Fitting a nanobody to a Paraburkholderia DNA-binding protein

This site on a Paraburkholderia DNA-binding protein poses a mixed chemical problem. Leucines and aromatic rings lie among charged side chains and exposed backbone, so a binder has to cover greasy surface without stranding polar groups that would otherwise bond to water. All structures and changes in binding described here are predictions, not measurements.

The target sequence: MTDDEAGLEARLFVFVRERGYPVAGDGSTNESGAAACLGYASRSTLAKQHACGKLRLRFRMAGRSRWYAIADIARYLSDWRNG

The starting nanobody: QVQLQESGGGLVMTGGSLRLSCAVSGRDYTTINTAWFRQAPGKEREFVSGMIFIFEFAYSADSVKDRFTISRDKTKNTVYLQMNSLKPEDTAVYYCAARIHIFYGSKTPHIREAYWGQGTQVTVSS

Modelled complex:
């Protein structure tokens, strides 16, 4: 994890809490919170990515909900390996 | 469809400055993040600076972070790279890249991991 990635992770943690999205003890937020971190208008974007096999973020299930580690979101936003 | 176009490259003396632009054209898209990369002849493409759009969070490679600044203009859908105190080793083709979520008029949006521009040459002379 780079210093910039850690700084982004801290910033995302504050953002998620300020916007009222839940944060679990393991540093995960729900799909709505993850979508907001990515600048998506709704969680349906992530749900569609998952349904078509294009979701690039790991998640865990809590009941019927997908939860995403804020650290993984920070890495996704700062990591440019596709090019 | 979405396209990226770099501009602002050219020839500059050591110690000089340049501002590169990356214009994003198209419709039905949301930009998630952008980055500038560069590639000198015979070298691998390397990261220069990036920005996360939701916070305008900027970050740069250590070799340039005191000299280069990334910024954006939301009204023009344009990202900039301000390059100051240029050195001969900054000579390279500079590329912009972006992760962009594309919506079509359908219910099944298209999502792409990265778009790349064609590049703009920066040459720093002694």
């Amino acid at each position: 994890m780079t210093d910039d990635e850690a700084g982004l992770e801290a910033r995302l943690f504050v953002f998620v809490r300020e916007r009222g999205y839940p944060v679990a003890g393991d540093g995960s937020t729900n799909e709505s919170g993850a979508a907001a971190c990515l600048g998506y208008a709704s969680r349906s974007t992530l749900a569609k990515q998952h349904a078509c096999g294009k979701l690039r973020l790991r998640f865990r299930m809590a009941g019927r909900s997908r939860w995403y580690a804020i650290a993984d979101i920070a890495r996704y936003l700062s990591d440019w390996r596709n090019g | 469809q979405v396209q990226l176009q770099e501009s602002g490259g050219g020839l500059v003396m050591t110690g000089g400055s340049l501002r590169l632009s990356c214009a994003v054209s198209g419709r039905d898209y949301t930009t998630i993040n952008t980055a500038w990369f560069r590639q000198a002849p015979g070298k691998e493409r390397e990261f220069v600076s990036g920005m996360i759009f939701i916070f305008e969070f900027a970050y740069s490679a250590d070799s340039v972070k005191d000299r280069f600044t990334i910024s954006r203009d939301k009204t023009k859908n344009t990202v900039y790279l301000q390059m100051n105190s240029l050195k001969p080793e900054d000579t390279a083709v500079y590329y912009c890249a972006a992760r962009i979520h594309i919506f079509y008029g359908s219910k099944t949006p298209h999502i792409r991991e990265a778009y790349w521009g064609q590049g703009t040459q920066v040459t720093v002379s002694s």

Residues are numbered sequentially along each chain, not by an antibody scheme, and belong to the nanobody unless marked as the target's. Each variant is built on and compared with the template, the best design so far.

1. The substitutions N33I, I52T and E113Y are together expected to reduce affinity. In the template, Asn33 hydrogen-bonds to the backbone of target Leu77, Ile52 lies against target Leu8 and Leu77, and Glu113 forms a salt bridge with target Arg56. The new side chains cannot make that hydrogen bond or salt bridge, but the variant has no reliable pose to show which loss matters.

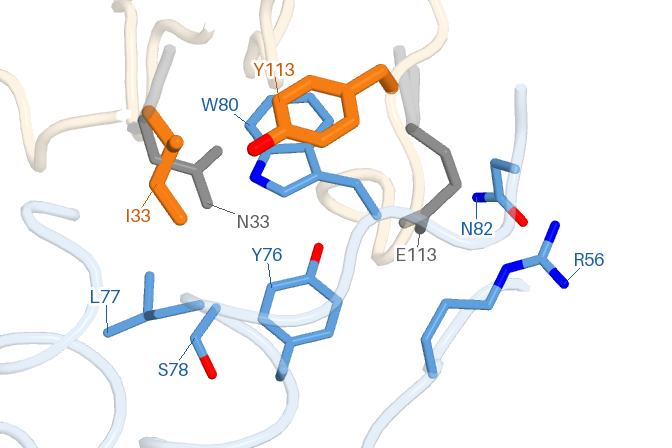
E113Y and N33I overlaid on the template's pose near target Arg56, Leu77 and Trp80, with old side chains gray, new ones orange and target residues blue. Only one of the repeated predictions is pictured each time, with dashes for its possible hydrogen bonds; the text goes by what most predictions agree on, which may be fewer bonds.

2. Pairing I32Y with R99V is predicted to diminish binding sharply. Ile32 touches target Tyr40, while Arg99 in CDR3 hydrogen-bonds to the backbone of target Tyr76 and Asp79 and rests against target Trp80. Valine has neither arginine's reach nor its donors, a plausible cause, although the variant's placement is uncertain.

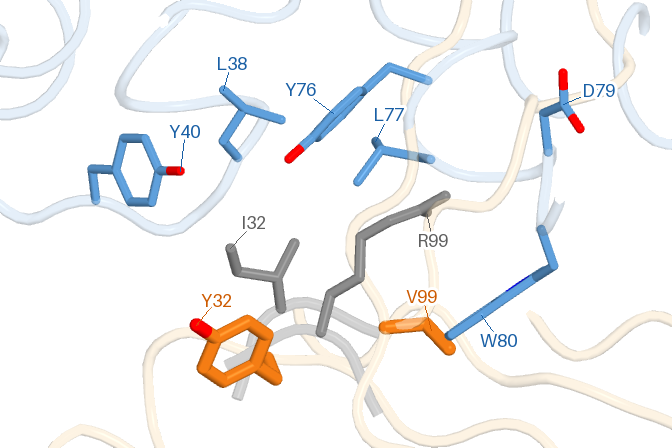
R99V and I32Y overlaid on the template's pose, with target Tyr40, Tyr76, Asp79 and Trp80.

3. A35I, I52A and I111M are predicted to be very harmful as a set. Ala35 sits against target Trp80, Ile52 covers two target leucines, and Ile111 only grazes target Gln49. No dependable pose emerges, but a branched isoleucine might crowd the tryptophan where a methyl group fits.

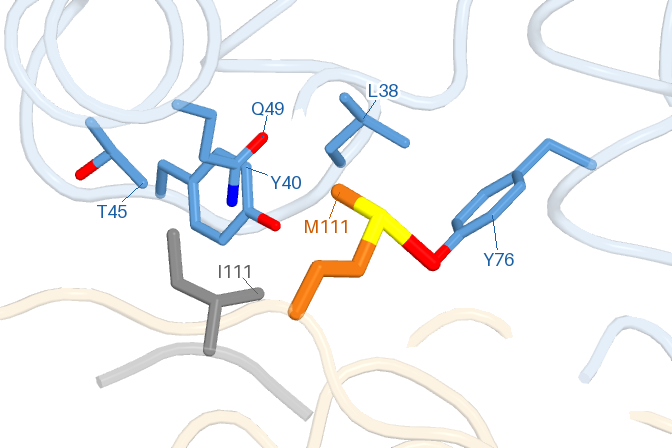
I111M, with target Tyr40, Gln49 and Tyr76.

4. Combining N33H and A35G in CDR1 is expected to reduce affinity. His33 keeps the hydrogen bond to the backbone of target Leu77 and adds packing there, but Gly35 all but loses touch with target Trp80. Tyr59 also loses its hydrogen bond to that tryptophan, so a looser grip on the ring may be responsible.

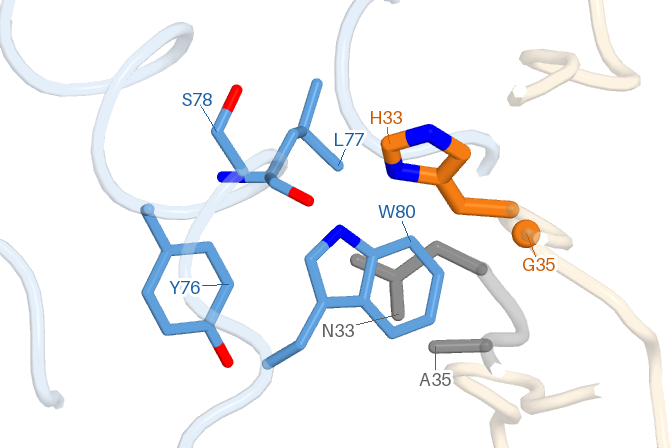
N33H and A35G, with target Leu77 and Trp80.

5. With A35M, I52P and E113V, predicted binding diminishes greatly. The new contacts cannot be read with confidence. Methionine adds bulk beside target Trp80, proline constrains the CDR2 backbone near target Leu8, and valine cannot pair with target Arg56; any of these could contribute.

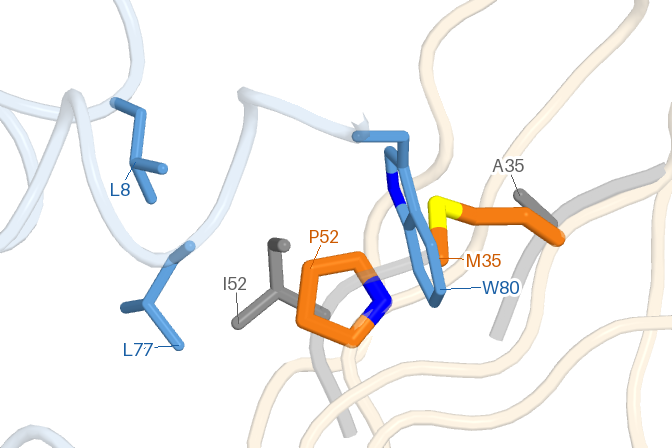
A35M and I52P overlaid on the template's pose, with target Leu8, Leu77 and Trp80.

6. N33I together with I52A is expected to enhance affinity. Ile33 trades a hydrogen bond for nonpolar packing on target Leu77 and keeps contact with target Trp80, while Ala52 withdraws until it just brushes target Leu8. Both substitutions appeared separately in earlier, poorer variants, so context matters: perhaps the smaller residue makes room for the new isoleucine. This variant becomes the template.

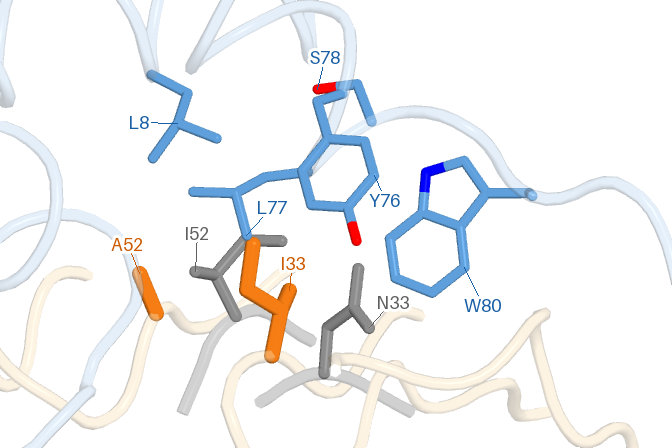
N33I and I52A, with target Leu8, Leu77 and Trp80.

7. F55M and T108W are jointly predicted to boost binding. Phe55 lay against target Arg11, Leu12 and Phe15; flexible Met55 keeps the last of these and reaches target Cys37, while nearby Phe57 gains target Leu8, Leu12 and Phe15. In CDR3, Trp108 lies on target Thr45 and Lys48, which threonine scarcely reached. Better coverage of either patch could explain the gain, and both substitutions are carried forward.

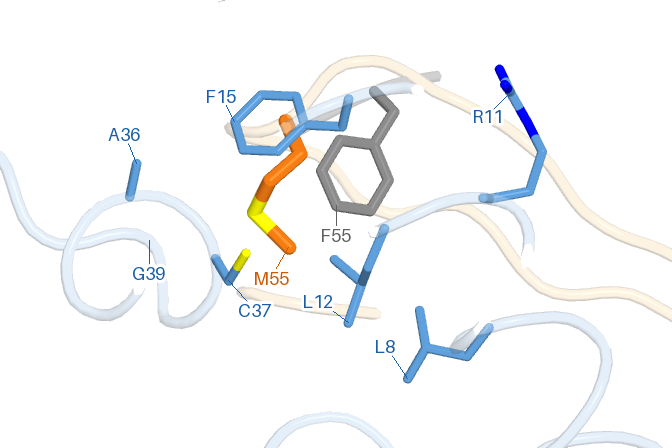
F55M, with target Leu12, Phe15 and Cys37.

8. The trio I54G, F57T and I111L is predicted to be harmless, leaving binding about level. Gly54 loses contact with target Gly39, Thr57 gives up nearly all of phenylalanine's packing, and Leu111 keeps target Tyr76 but loses target Leu38 and Tyr40. Met55 picks up target Leu12 and His101 gains a hydrogen bond to target Tyr40, which may compensate. The template stays.

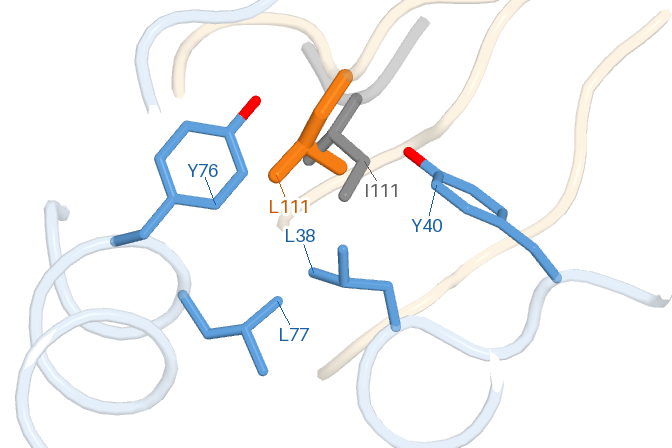
I111L, with target Leu38, Tyr40 and Tyr76.

9. A58P, W108R and E113Y are expected to reduce affinity severely. In the template, the Ala58 backbone hydrogen-bonds to target Arg11, Trp108 covers target Lys48, and Glu113 now lies by target Asn82 and Gly83. Proline could distort that backbone and arginine could repel the lysine, though without a trustworthy pose these remain guesses.

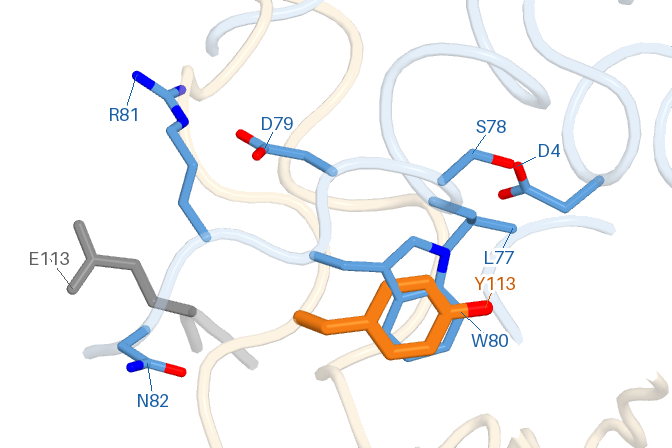
E113Y overlaid on the template's pose, with target Trp80, Arg81 and Asn82.

10. Introducing I54S, R99H and H101W is predicted to be very harmful. Arg99 hydrogen-bonds to the backbone of target Tyr76, Leu77 and Asp79, and the shorter His99 keeps only the latter two. Trp101 retains its bond to the backbone of target Leu38, but positions 54 and 101 both lose packing on target Gly39. Ile111 also leaves target Leu38 and Tyr40, suggesting a wider disturbance of CDR3.

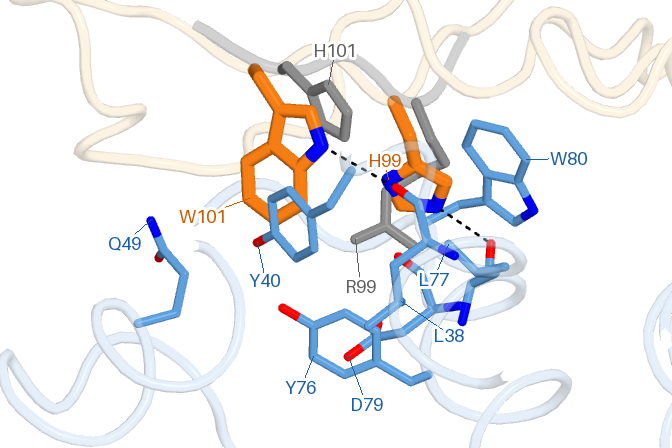
R99H and H101W, with target Leu38, Tyr40, Tyr76 and Asp79.

11. R99V plus A114W is predicted to diminish binding steeply. Valine again removes arginine's hydrogen bonds. Ala114 sits against target Trp80 and pairs backbone to backbone with target Arg81, so a bulky ring may not fit there. The variant's geometry is too uncertain to separate these possibilities.

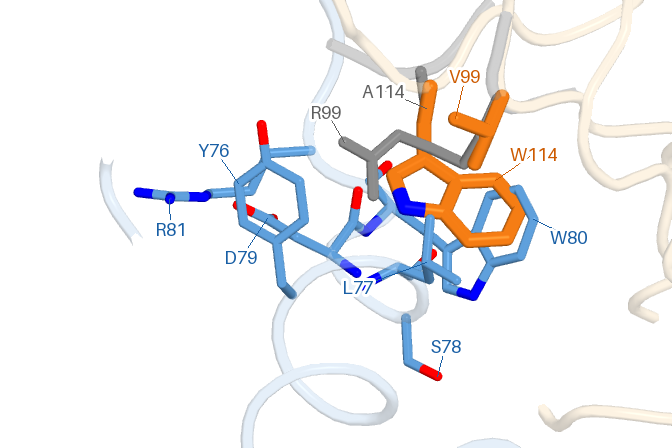
A114W and R99V overlaid on the template's pose, with target Asp79, Trp80 and Arg81.

12. The adjacent substitutions A97G and A98R are expected to reduce affinity. Gly97 lacks the methyl group that met target Trp80, and Arg98 touches that ring as faintly as alanine did. Arg99 and Ile111 lose some packing too, so the base of CDR3 may hold the loop less well.

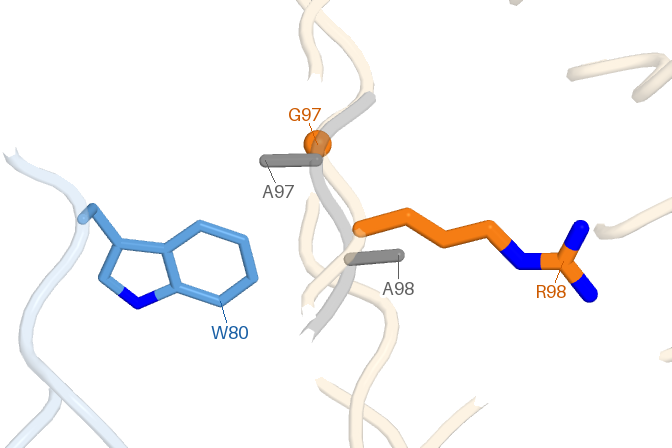
A97G and A98R, with target Trp80.

13. W108F, H110Y and I111L are collectively predicted to be helpful. Phe108 keeps target Lys48 and exchanges target Thr45 for Gln49 and Cys52 on the same helix. Tyr110 rests on target Lys54 as histidine did, and Leu111 retains only target Tyr76. Aromatic faces suit the hydrocarbon stretch of lysine, and the smaller ring at 108 may seat better, though no single substitution can be credited. All three enter the template.

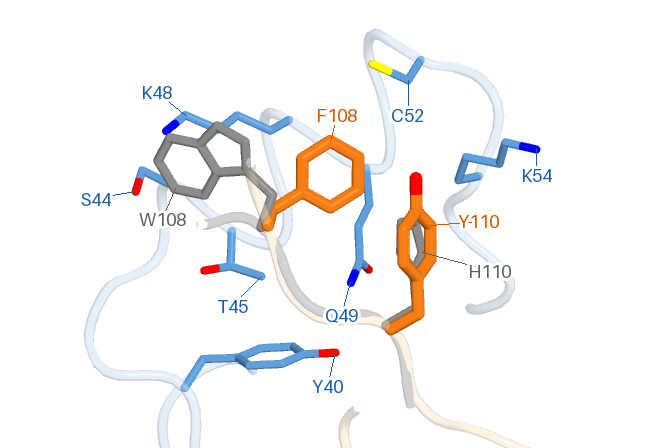
W108F and H110Y, with target Lys48, Gln49, Cys52 and Lys54.

14. For A58L, A97Y and R99K, the prediction is a large reduction in affinity. Ala58 now hardly touches target Arg11, while Ala97 lies against target Trp80, where tyrosine might clash. Lysine preserves the charge of Arg99 but lacks the broad guanidinium group that can span several backbone oxygens. These are inferences, since the variant cannot be placed reliably.

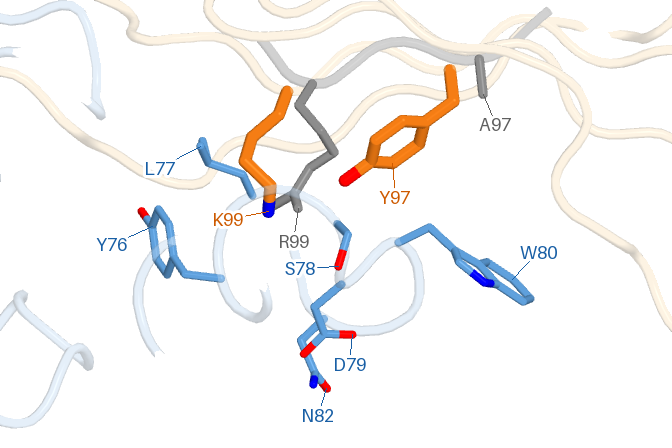
R99K and A97Y, with target Tyr76, Leu77, Asp79 and Trp80.

15. I33N and F108T, which restore two starting residues, are predicted to diminish binding markedly. Asn33 regains its hydrogen bond to the backbone of target Leu77 but loses packing on target Leu8 and Leu77, and Arg99 loses its own bond to that backbone. Thr108 keeps only target Lys48. Nonpolar coverage at one or both positions seems worth more than the restored bond.

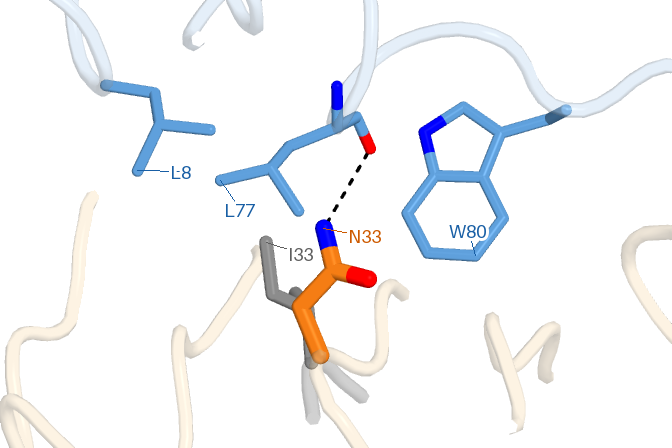
I33N, with target Leu8, Leu77 and Trp80.

16. Y59R with R99M is predicted to be highly harmful. Tyr59 lies along target Asp4, Gly7 and Leu8, and arginine would replace its ring with a flexible, charged chain. Methionine offers length at 99 but none of the hydrogen bonds, a likely cost, though no firm pose confirms it.

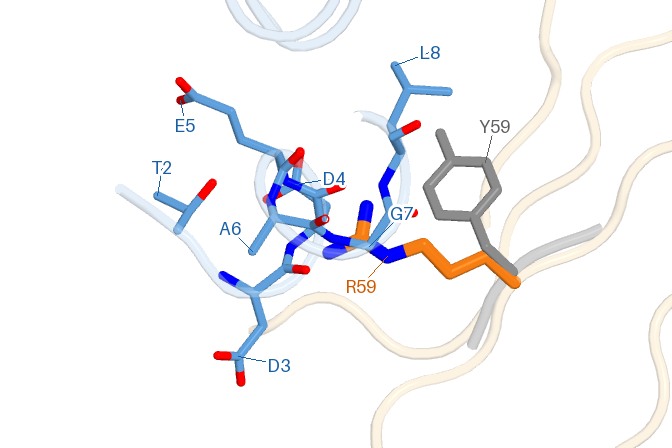
Y59R overlaid on the template's pose, with target Asp4, Gly7 and Leu8.

The best design overall is variant 13, which carries N33I, I52A, F55M, T108F, H110Y and I111L. It has a confidently modelled interface and is expected to bind far better than the starting nanobody.

Its sequence: QVQLQESGGGLVMTGGSLRLSCAVSGRDYTTIITAWFRQAPGKEREFVSGMAFIMEFAYSADSVKDRFTISRDKTKNTVYLQMNSLKPEDTAVYYCAARIHIFYGSKFPYLREAYWGQGTQVTVSS

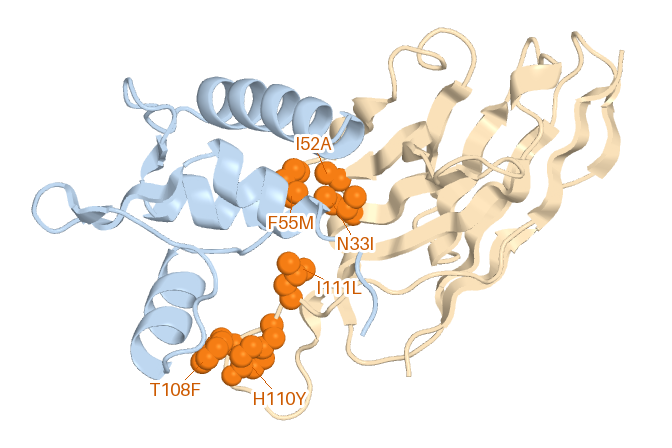
The final complex, with the target pale blue, the nanobody pale orange and side chains that differ from the start as orange spheres.

The predictions favor a close enclosure of target Trp80 by Ile33, Ala35, Phe37, Ala97, Arg99, Ala114 and Trp116. Keep the alanines: variants with glycine or larger residues at 35 or 97, or tryptophan at 114, all have weaker predicted binding. Keep arginine at 99 to hydrogen-bond with the backbone of target Tyr76, Leu77 and Asp79. Every variant replacing it fares far worse, although none changes it alone.

Around this core, the models favor nonpolar coverage: isoleucine at 33, paired with alanine at 52, over target Leu8 and Leu77; methionine at 55 against target Phe15 and Cys37; and aromatic rings at 108 and 110 along target Lys48 and Lys54. Positions 54, 57 and 111 appear more forgiving. The predictions argue against proline at 52 or 58, arginine at 59 or 108, and the return to small polar residues at 33 and 108, with the caution that each was tested only alongside other substitutions.